# Fitting a nanobody to a bacterial PaaI family thioesterase

How does a binder grip a surface with so little to hold? This site on a bacterial PaaI family thioesterase is a helical patch rich in alanine, whose side chain is just a methyl group, with polar strand residues nearby.

Target sequence: MCTVGGALHGGALMSLADAAGAACAYLNLPPGGSTSTIESKTNFFRAVRGGTVHATSRPLHVGRTLVVVQTDLHDDEHRLVAQTTQTQAVRPPS

Starting nanobody: QVQLQESGGGLVQAGGSLRLSCAASGNTSKLKYVGWYRQAPGKEREFVAAIGRDGNTLYADSVKGRFTISRDNAKNTVYLQMNSLKPEDTAVYYCASITGEYWGQGTQVTVSS

Predicted structure:
């Protein structure tokens, strides 16, 4: 969770962004489909020392085989602390 | 293979509480994040909450502060504590992997006014 000295661990933000982006990608698929992450890149802009981090995800591209999702992470003062872009492979319904 | 089994749904009056359970079995090491989606009649499926193996949680804004997701690693079970329930929370609640690959059968939650 919080590291010694109050800095939030960078891996925690990536984990949150990964989950939010995955949910967003799933919700943009045809019924019965699923996704898996091919690539994820996170830019860290600001340290988070406490409080809540708020994730907002949106699709940048929804295709037949790929969905690209951007997740913005803000702190309690609405400052952008990190941004993640993910490419998700689309698995069709079985 | 992963199997997910929900329980705990039912009928409750507005303002009441329910706790949903999701027992996971099989190759559960494939489950990074498990949580809940819900779908009301005539509406699109929506995300509710999820929890990762690292303990991190994610909530939809509509349930934040009212719902709490937790897990018991020894039982391979994820819980959704739903407090201050509203009629708009009425839906079938599905335990699922966050990517949509594995799904439970769903459990009905009905909140009466």

All structures and binding outcomes here are computed, not measured. Numbering is sequential along each chain, following no antibody scheme.

The nanobody's three CDR loops meet the helix and strands, while its framework covers target Ala23, Tyr26 and Leu27. Every swap changes the nanobody, starting from the best version so far, called the working design.

## L58T+I98T+T99A+G100S

Problem: Leu58 rests against target Leu16, Ala19 and Ala20, and Ile98 against target Ala19 and Ala23. Thr99 pairs backbones with target Thr35, while Gly100 makes little contact. Are these swaps positive, negative or neutral for predicted affinity?

Solution: Strongly negative, with no reliable pose. The threonines probably weaken hydrophobic contact with the helix, though no single swap can be blamed.

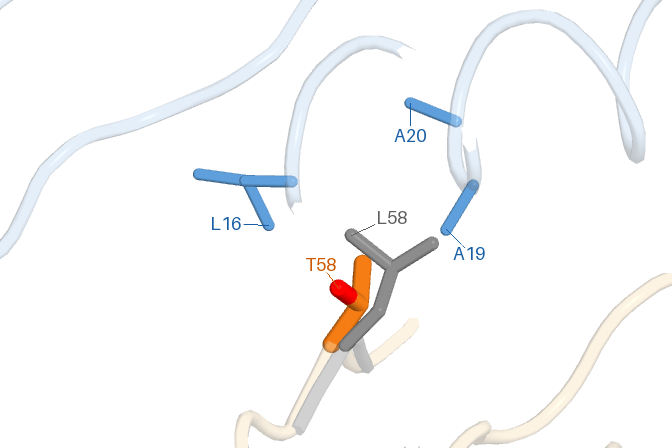
L58T overlaid on the earlier pose, with the old side chain gray, the new one orange, and target Leu16, Ala19 and Ala20 blue. Each close-up shows one of several predicted models, with close polar atoms joined by dashes; the text counts only contacts that most of the models share.

## G100S

Problem: Gly100 in CDR3 grazes target Tyr26, Gly33 and Ser34. Does predicted binding go down with serine there?

Solution: Yes, it goes down, and the pose becomes uncertain. The loop may need glycine's flexibility or lack room for a side chain.

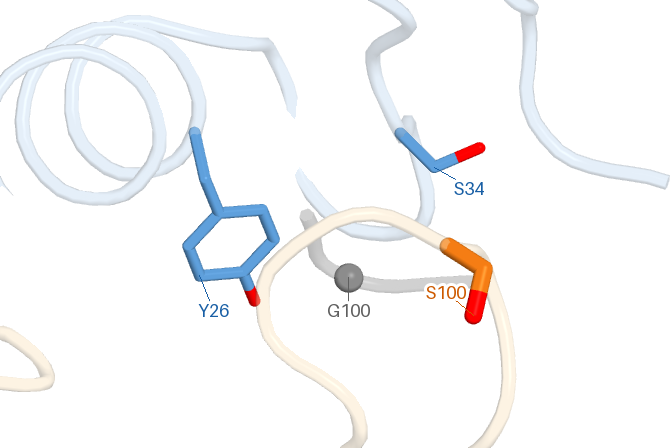
G100S overlaid on the earlier pose, beside target Tyr26 and Ser34.

## D54S+T99Q+G100L+E101N

Problem: Asp54 and Thr99 hydrogen-bond to target Ser15 and Thr35, respectively. Gly100 skims the surface, and Glu101 forms a salt bridge with target Arg91. Where does this variant land relative to the working design?

Solution: Far below it in the prediction, without a dependable pose. Losing glycine may compound the removal of two acidic contacts.

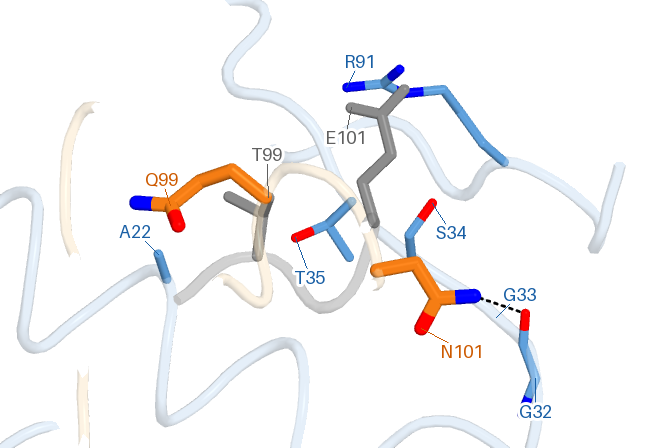
T99Q+E101N near target Ser34, Thr35 and Arg91.

## Y33F

Problem: Tyr33 in CDR1 hydrogen-bonds to the backbone and side chain of target Ser15 and leans on target Ala19. How does removing its hydroxyl rate for predicted affinity?

Solution: Neutral, most likely, so tyrosine stays. Phe33 lies against target Ser15 and Ala19, while both tyrosine's hydrogen bonds and that of binder Asp54 disappear. Those bonds may scarcely repay the cost of displacing water.

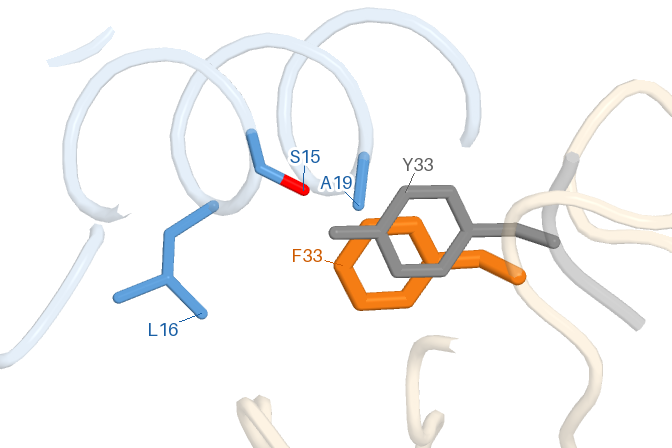
Y33F beside target Ser15, Leu16 and Ala19.

## Y33S+N56V+T57L+I98E

Problem: Tyr33 and Ile98 both cover target Ala19. In CDR2, Asn56 brushes target Ala12 and Ser15, and Thr57 brushes target Leu16. Is binding expected to fall?

Solution: Yes, sharply, and no clear pose emerges. A charge at position 98 would face alanines that cannot compensate for burying it, one plausible cause among several.

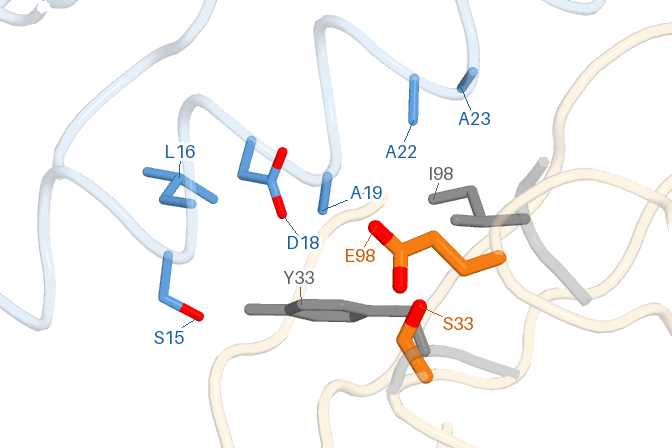
I98E+Y33S overlaid on the earlier pose, near target Ser15, Ala19 and Ala23.

## T99N

Problem: Thr99 touches target Thr35 and shares a backbone hydrogen bond with it. Where does asparagine place the design?

Solution: Above the working design in predicted binding, so T99N is carried forward. Asn99 keeps the backbone pairing and adds a hydrogen bond to the backbone of target Thr35. This apparently outweighs the bonds that binder Tyr33 and Asp54 lose to target Ser15.

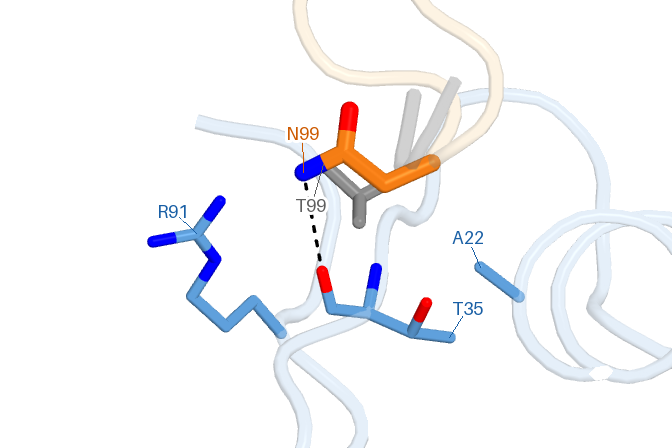
T99N beside target Ala22, Thr35 and Arg91.

## Y33W+L58F+I98F+G100L

Problem: Tyr33, Leu58 and Ile98 surround target Ala19, and Gly100 grazes target Tyr26. Is enlarging all four positive, negative or neutral for modelled affinity?

Solution: Strongly negative, leaving the pose unresolved. The combined bulk may hold the nanobody away from the helix.

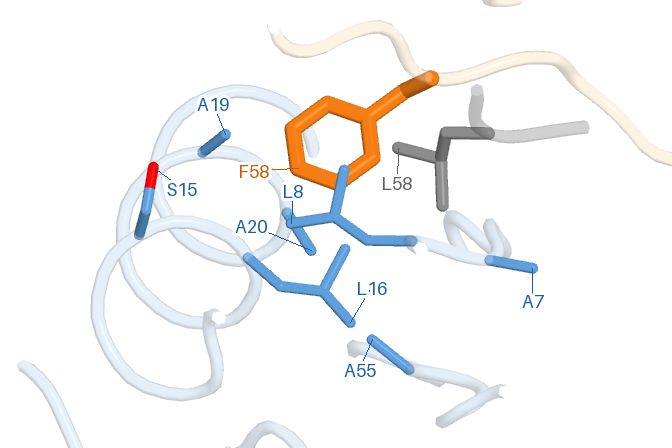
L58F near target Leu16, Ala19 and Ala20.

## N56M+T57I+I98H+N99L

Problem: Asn56 and Thr57 lightly touch target Ala12 and Leu16, respectively. Ile98 covers target Ala19 and Ala23, and Asn99 bonds to target Thr35. Does predicted binding drop?

Solution: Yes, steeply, with no trustworthy pose. Leucine lacks asparagine's hydrogen-bonding amide and histidine brings polarity to the alanines, so either could contribute.

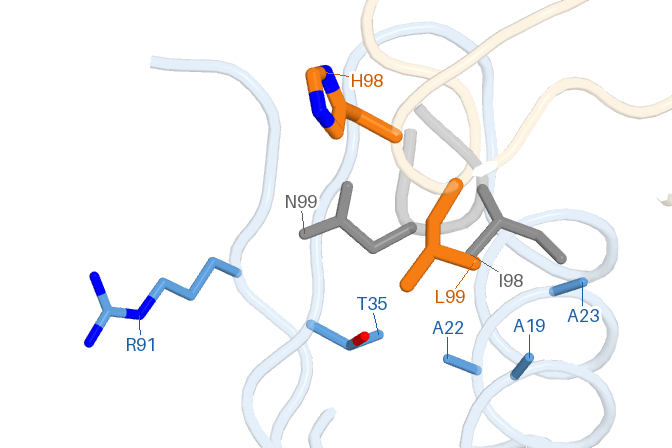
N99L+I98H near target Ala19, Ala23 and Thr35.

## G100Q+E101Q

Problem: Gly100 skims target Tyr26, Gly33 and Ser34, while Glu101 now only brushes target Ser34 and Arg91. Where do two glutamines land?

Solution: Far below the working design, by prediction, and without a settled pose. Given G100S, the missing glycine is a likely contributor.

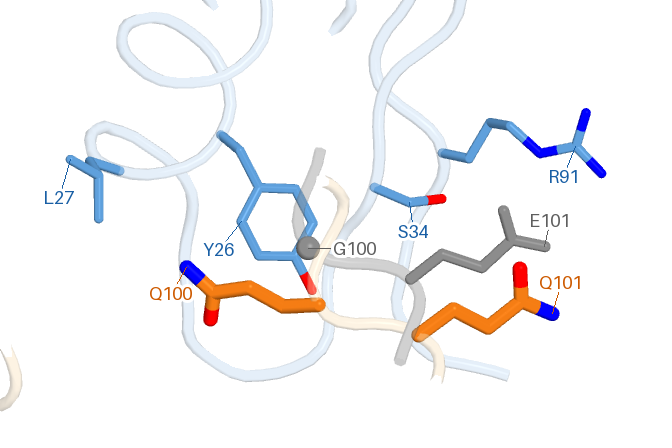
G100Q+E101Q beside target Tyr26, Ser34 and Arg91.

## I98Y

Problem: Ile98 in CDR3 sits on target Ala19 and Ala23. How does tyrosine rate for predicted affinity?

Solution: Negative, most likely, and the pose is uncertain. A long aromatic side chain probably fits this space less well than a compact aliphatic one.

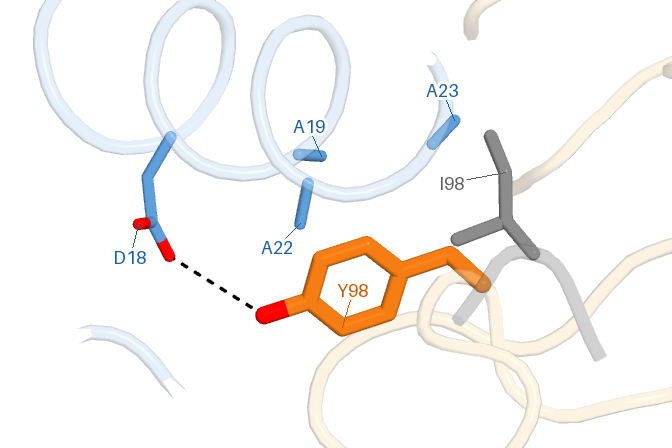
I98Y near target Ala19, Ala22 and Ala23.

## I98G+E101L

Problem: Ile98 covers the same target alanines, and Glu101 has slight contact with target Ser34 and Arg91. Does modelled binding decline?

Solution: Yes, greatly, with no convincing pose. Glycine at 98 may leave a cavity over the helix and loosen the loop.

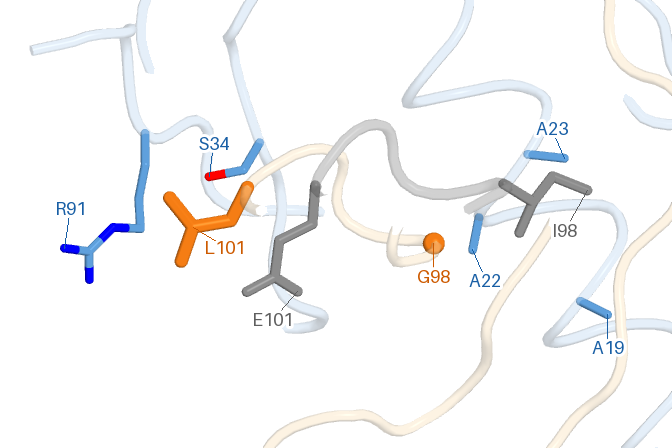
I98G+E101L near target Ala19, Ala23 and Arg91.

## Y33L+L58W+N99E+G100F

Problem: Tyr33 and Leu58 meet at target Ala19, Asn99 holds target Thr35, and Gly100 grazes target Ser34. Where does this design stand?

Solution: Far below the working design in predicted binding, with its placement unclear. Crowding at 58 and 100 and the lost amide at 99 are all possible causes.

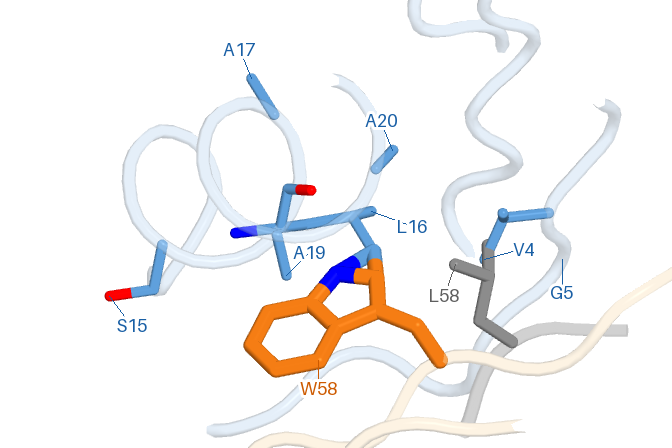
L58W near target Val4, Leu16, Ala19 and Ala20.

## N99T+E101G

Problem: Asn99 bonds to the backbone of target Thr35, and Glu101 brushes target Ser34 and Arg91. Is this pair positive, negative or neutral for computed affinity?

Solution: Negative. Thr99 keeps only the backbone pairing, and Gly101 no longer reaches target Arg91, although binder Tyr33 regains a bond to target Ser15. This fits a useful role for asparagine, but glycine could also be costly.

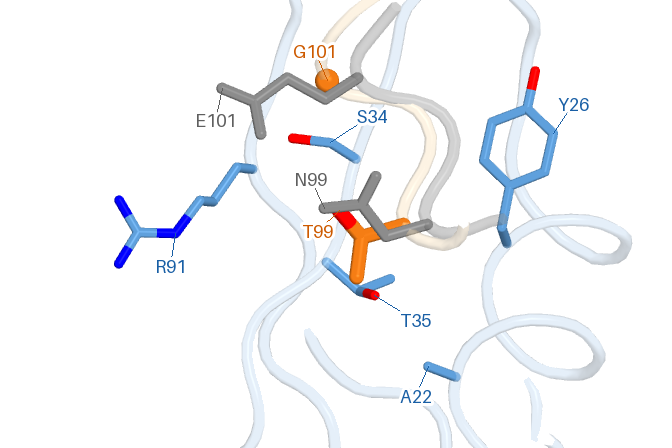
N99T+E101G beside target Ser34, Thr35 and Arg91.

## L58G+I98Y+G100N+E101Q

Problem: Leu58 and Ile98 cover the target helix around Ala19, while Gly100 and Glu101 skim target Ser34. Is binding predicted to weaken?

Solution: Yes, severely, and no pose is credible. The already unfavorable I98Y probably adds to the loss of Leu58's packing and Gly100's flexibility.

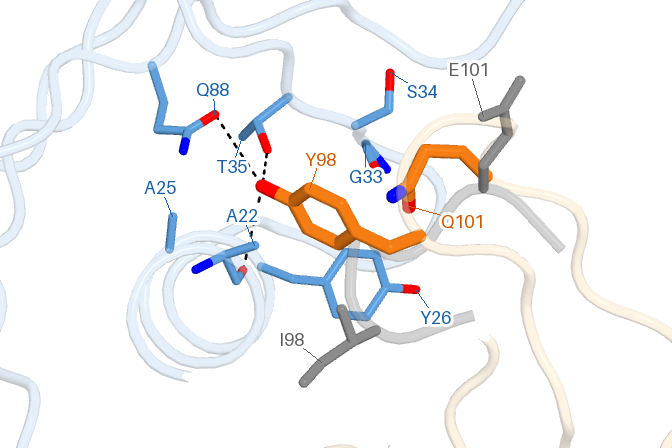
I98Y+E101Q near target Ala22, Tyr26 and Ser34.

## Y33Q+T57A

Problem: Tyr33 rests on target Ala19, and Thr57 just reaches target Leu16. Where does this pair land?

Solution: Above the working design in the prediction, and both swaps are kept. Gln33 still touches target Ala19 and bonds to the backbone of target Ser15, while Ala57 remains peripheral. Binder Asp54 regains its bond to target Ser15, Ile98 trades target Ala19 for Ala22, and Leu58 leaves target Leu16. Glutamine's flexible amide may suit this spot, though neither swap is tested alone.

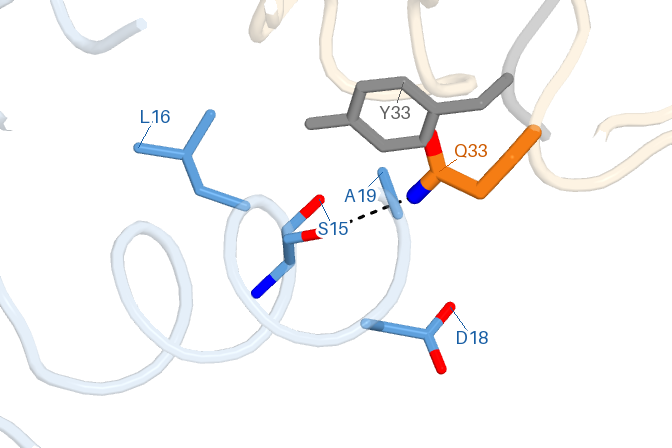
Y33Q beside target Ser15, Asp18 and Ala19.

## K30A+Q33F+V34I+N99T

Problem: Lys30 and Val34 in CDR1 have no lasting target contact. Gln33 and Asn99 bond to the target backbone at Ser15 and Thr35, respectively. How do these swaps rate for predicted affinity?

Solution: Negative, most likely. Phe33 only touches target Ala19, Thr99 retains just its backbone pairing, and Ala30 and Ile34 make no steady contact. Binder Asp54 also loses its bond to target Ser15. The missing hydrogen bonds plausibly explain the decline.

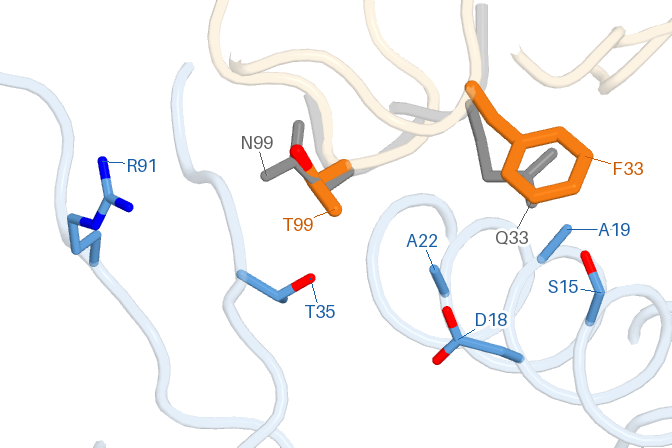
N99T+Q33F near target Ser15, Ala19 and Thr35.

## K32R+V34I+G52L+I98V

Problem: Lys32, Val34 and CDR2's Gly52 make no steady target contact, while Ile98 covers target Ala22 and Ala23. Does predicted binding go down?

Solution: No, it goes up, and this becomes the working design. Leu52 nestles against target Ser15, Leu16 and Ala19, Val98 keeps both alanine contacts, and Arg32 and Ile34 remain unengaged. The pose shifts: binder Gln33 bonds to target Asp18 instead of Ser15, and binder Lys64 loses its bond to target His54. Leucine filling unused space is a reasonable explanation, but its effect is not isolated.

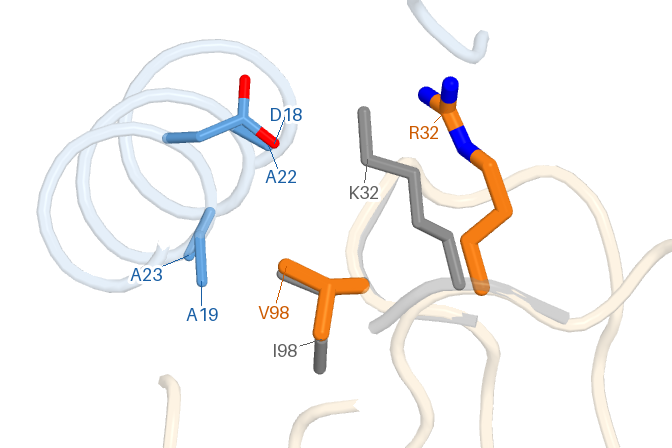
I98V+K32R with target Asp18, Ala19, Ala22 and Ala23.

## E101L

Problem: Glu101 again forms a salt bridge with target Arg91. Where does leucine land?

Solution: On par in predicted binding, so glutamate stays. Leu101 lies against target Ser34 and Arg91, and that packing may offset the lost charge pair.

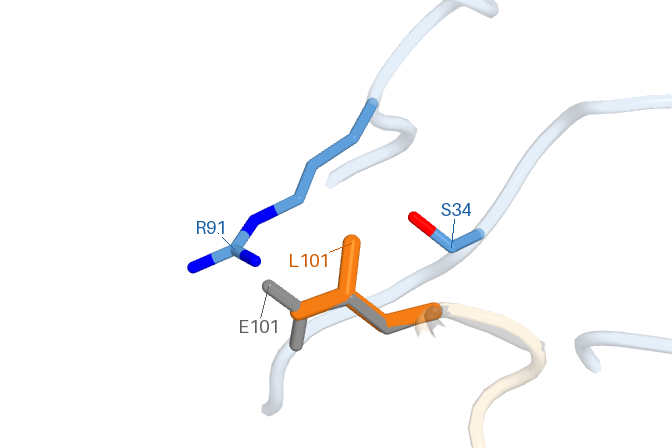
E101L beside target Ser34 and Arg91.

## What does this target want from a binder?

The best design carries K32R+Y33Q+V34I+G52L+T57A+I98V+T99N. It is predicted to bind far better than the start, with moderate confidence in its modelled interface.

Final sequence: QVQLQESGGGLVQAGGSLRLSCAASGNTSKLRQIGWYRQAPGKEREFVAAILRDGNALYADSVKGRFTISRDNAKNTVYLQMNSLKPEDTAVYYCASVNGEYWGQGTQVTVSS

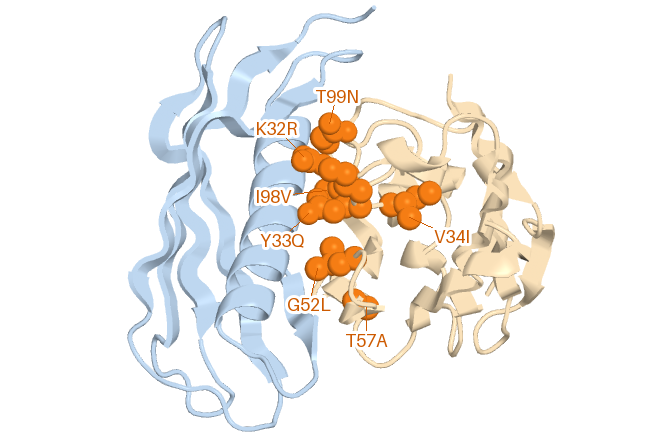
The final complex, with the target pale blue, the binder pale orange and side chains that differ from the start as orange spheres.

The predictions favor aliphatic side chains over the target's alanine-rich helix, supplied by binder Leu52, Leu58 and Val98. They favor amides at the polar margins, with Gln33 reaching target Asp18 and Asn99 holding the backbone of target Thr35. Position 101 accepts glutamate or leucine beside target Arg91. Framework Tyr37, Arg45, Phe47 and Trp103 together cover target Ala23, Tyr26 and Leu27, although no swap tests them.

The predictions argue against tyrosine at 98 and against replacing Gly100, where even serine is costly. Designs that replace Leu58, or put glycine, phenylalanine or a polar residue at 98, also fare poorly, but that evidence comes only from combined swaps.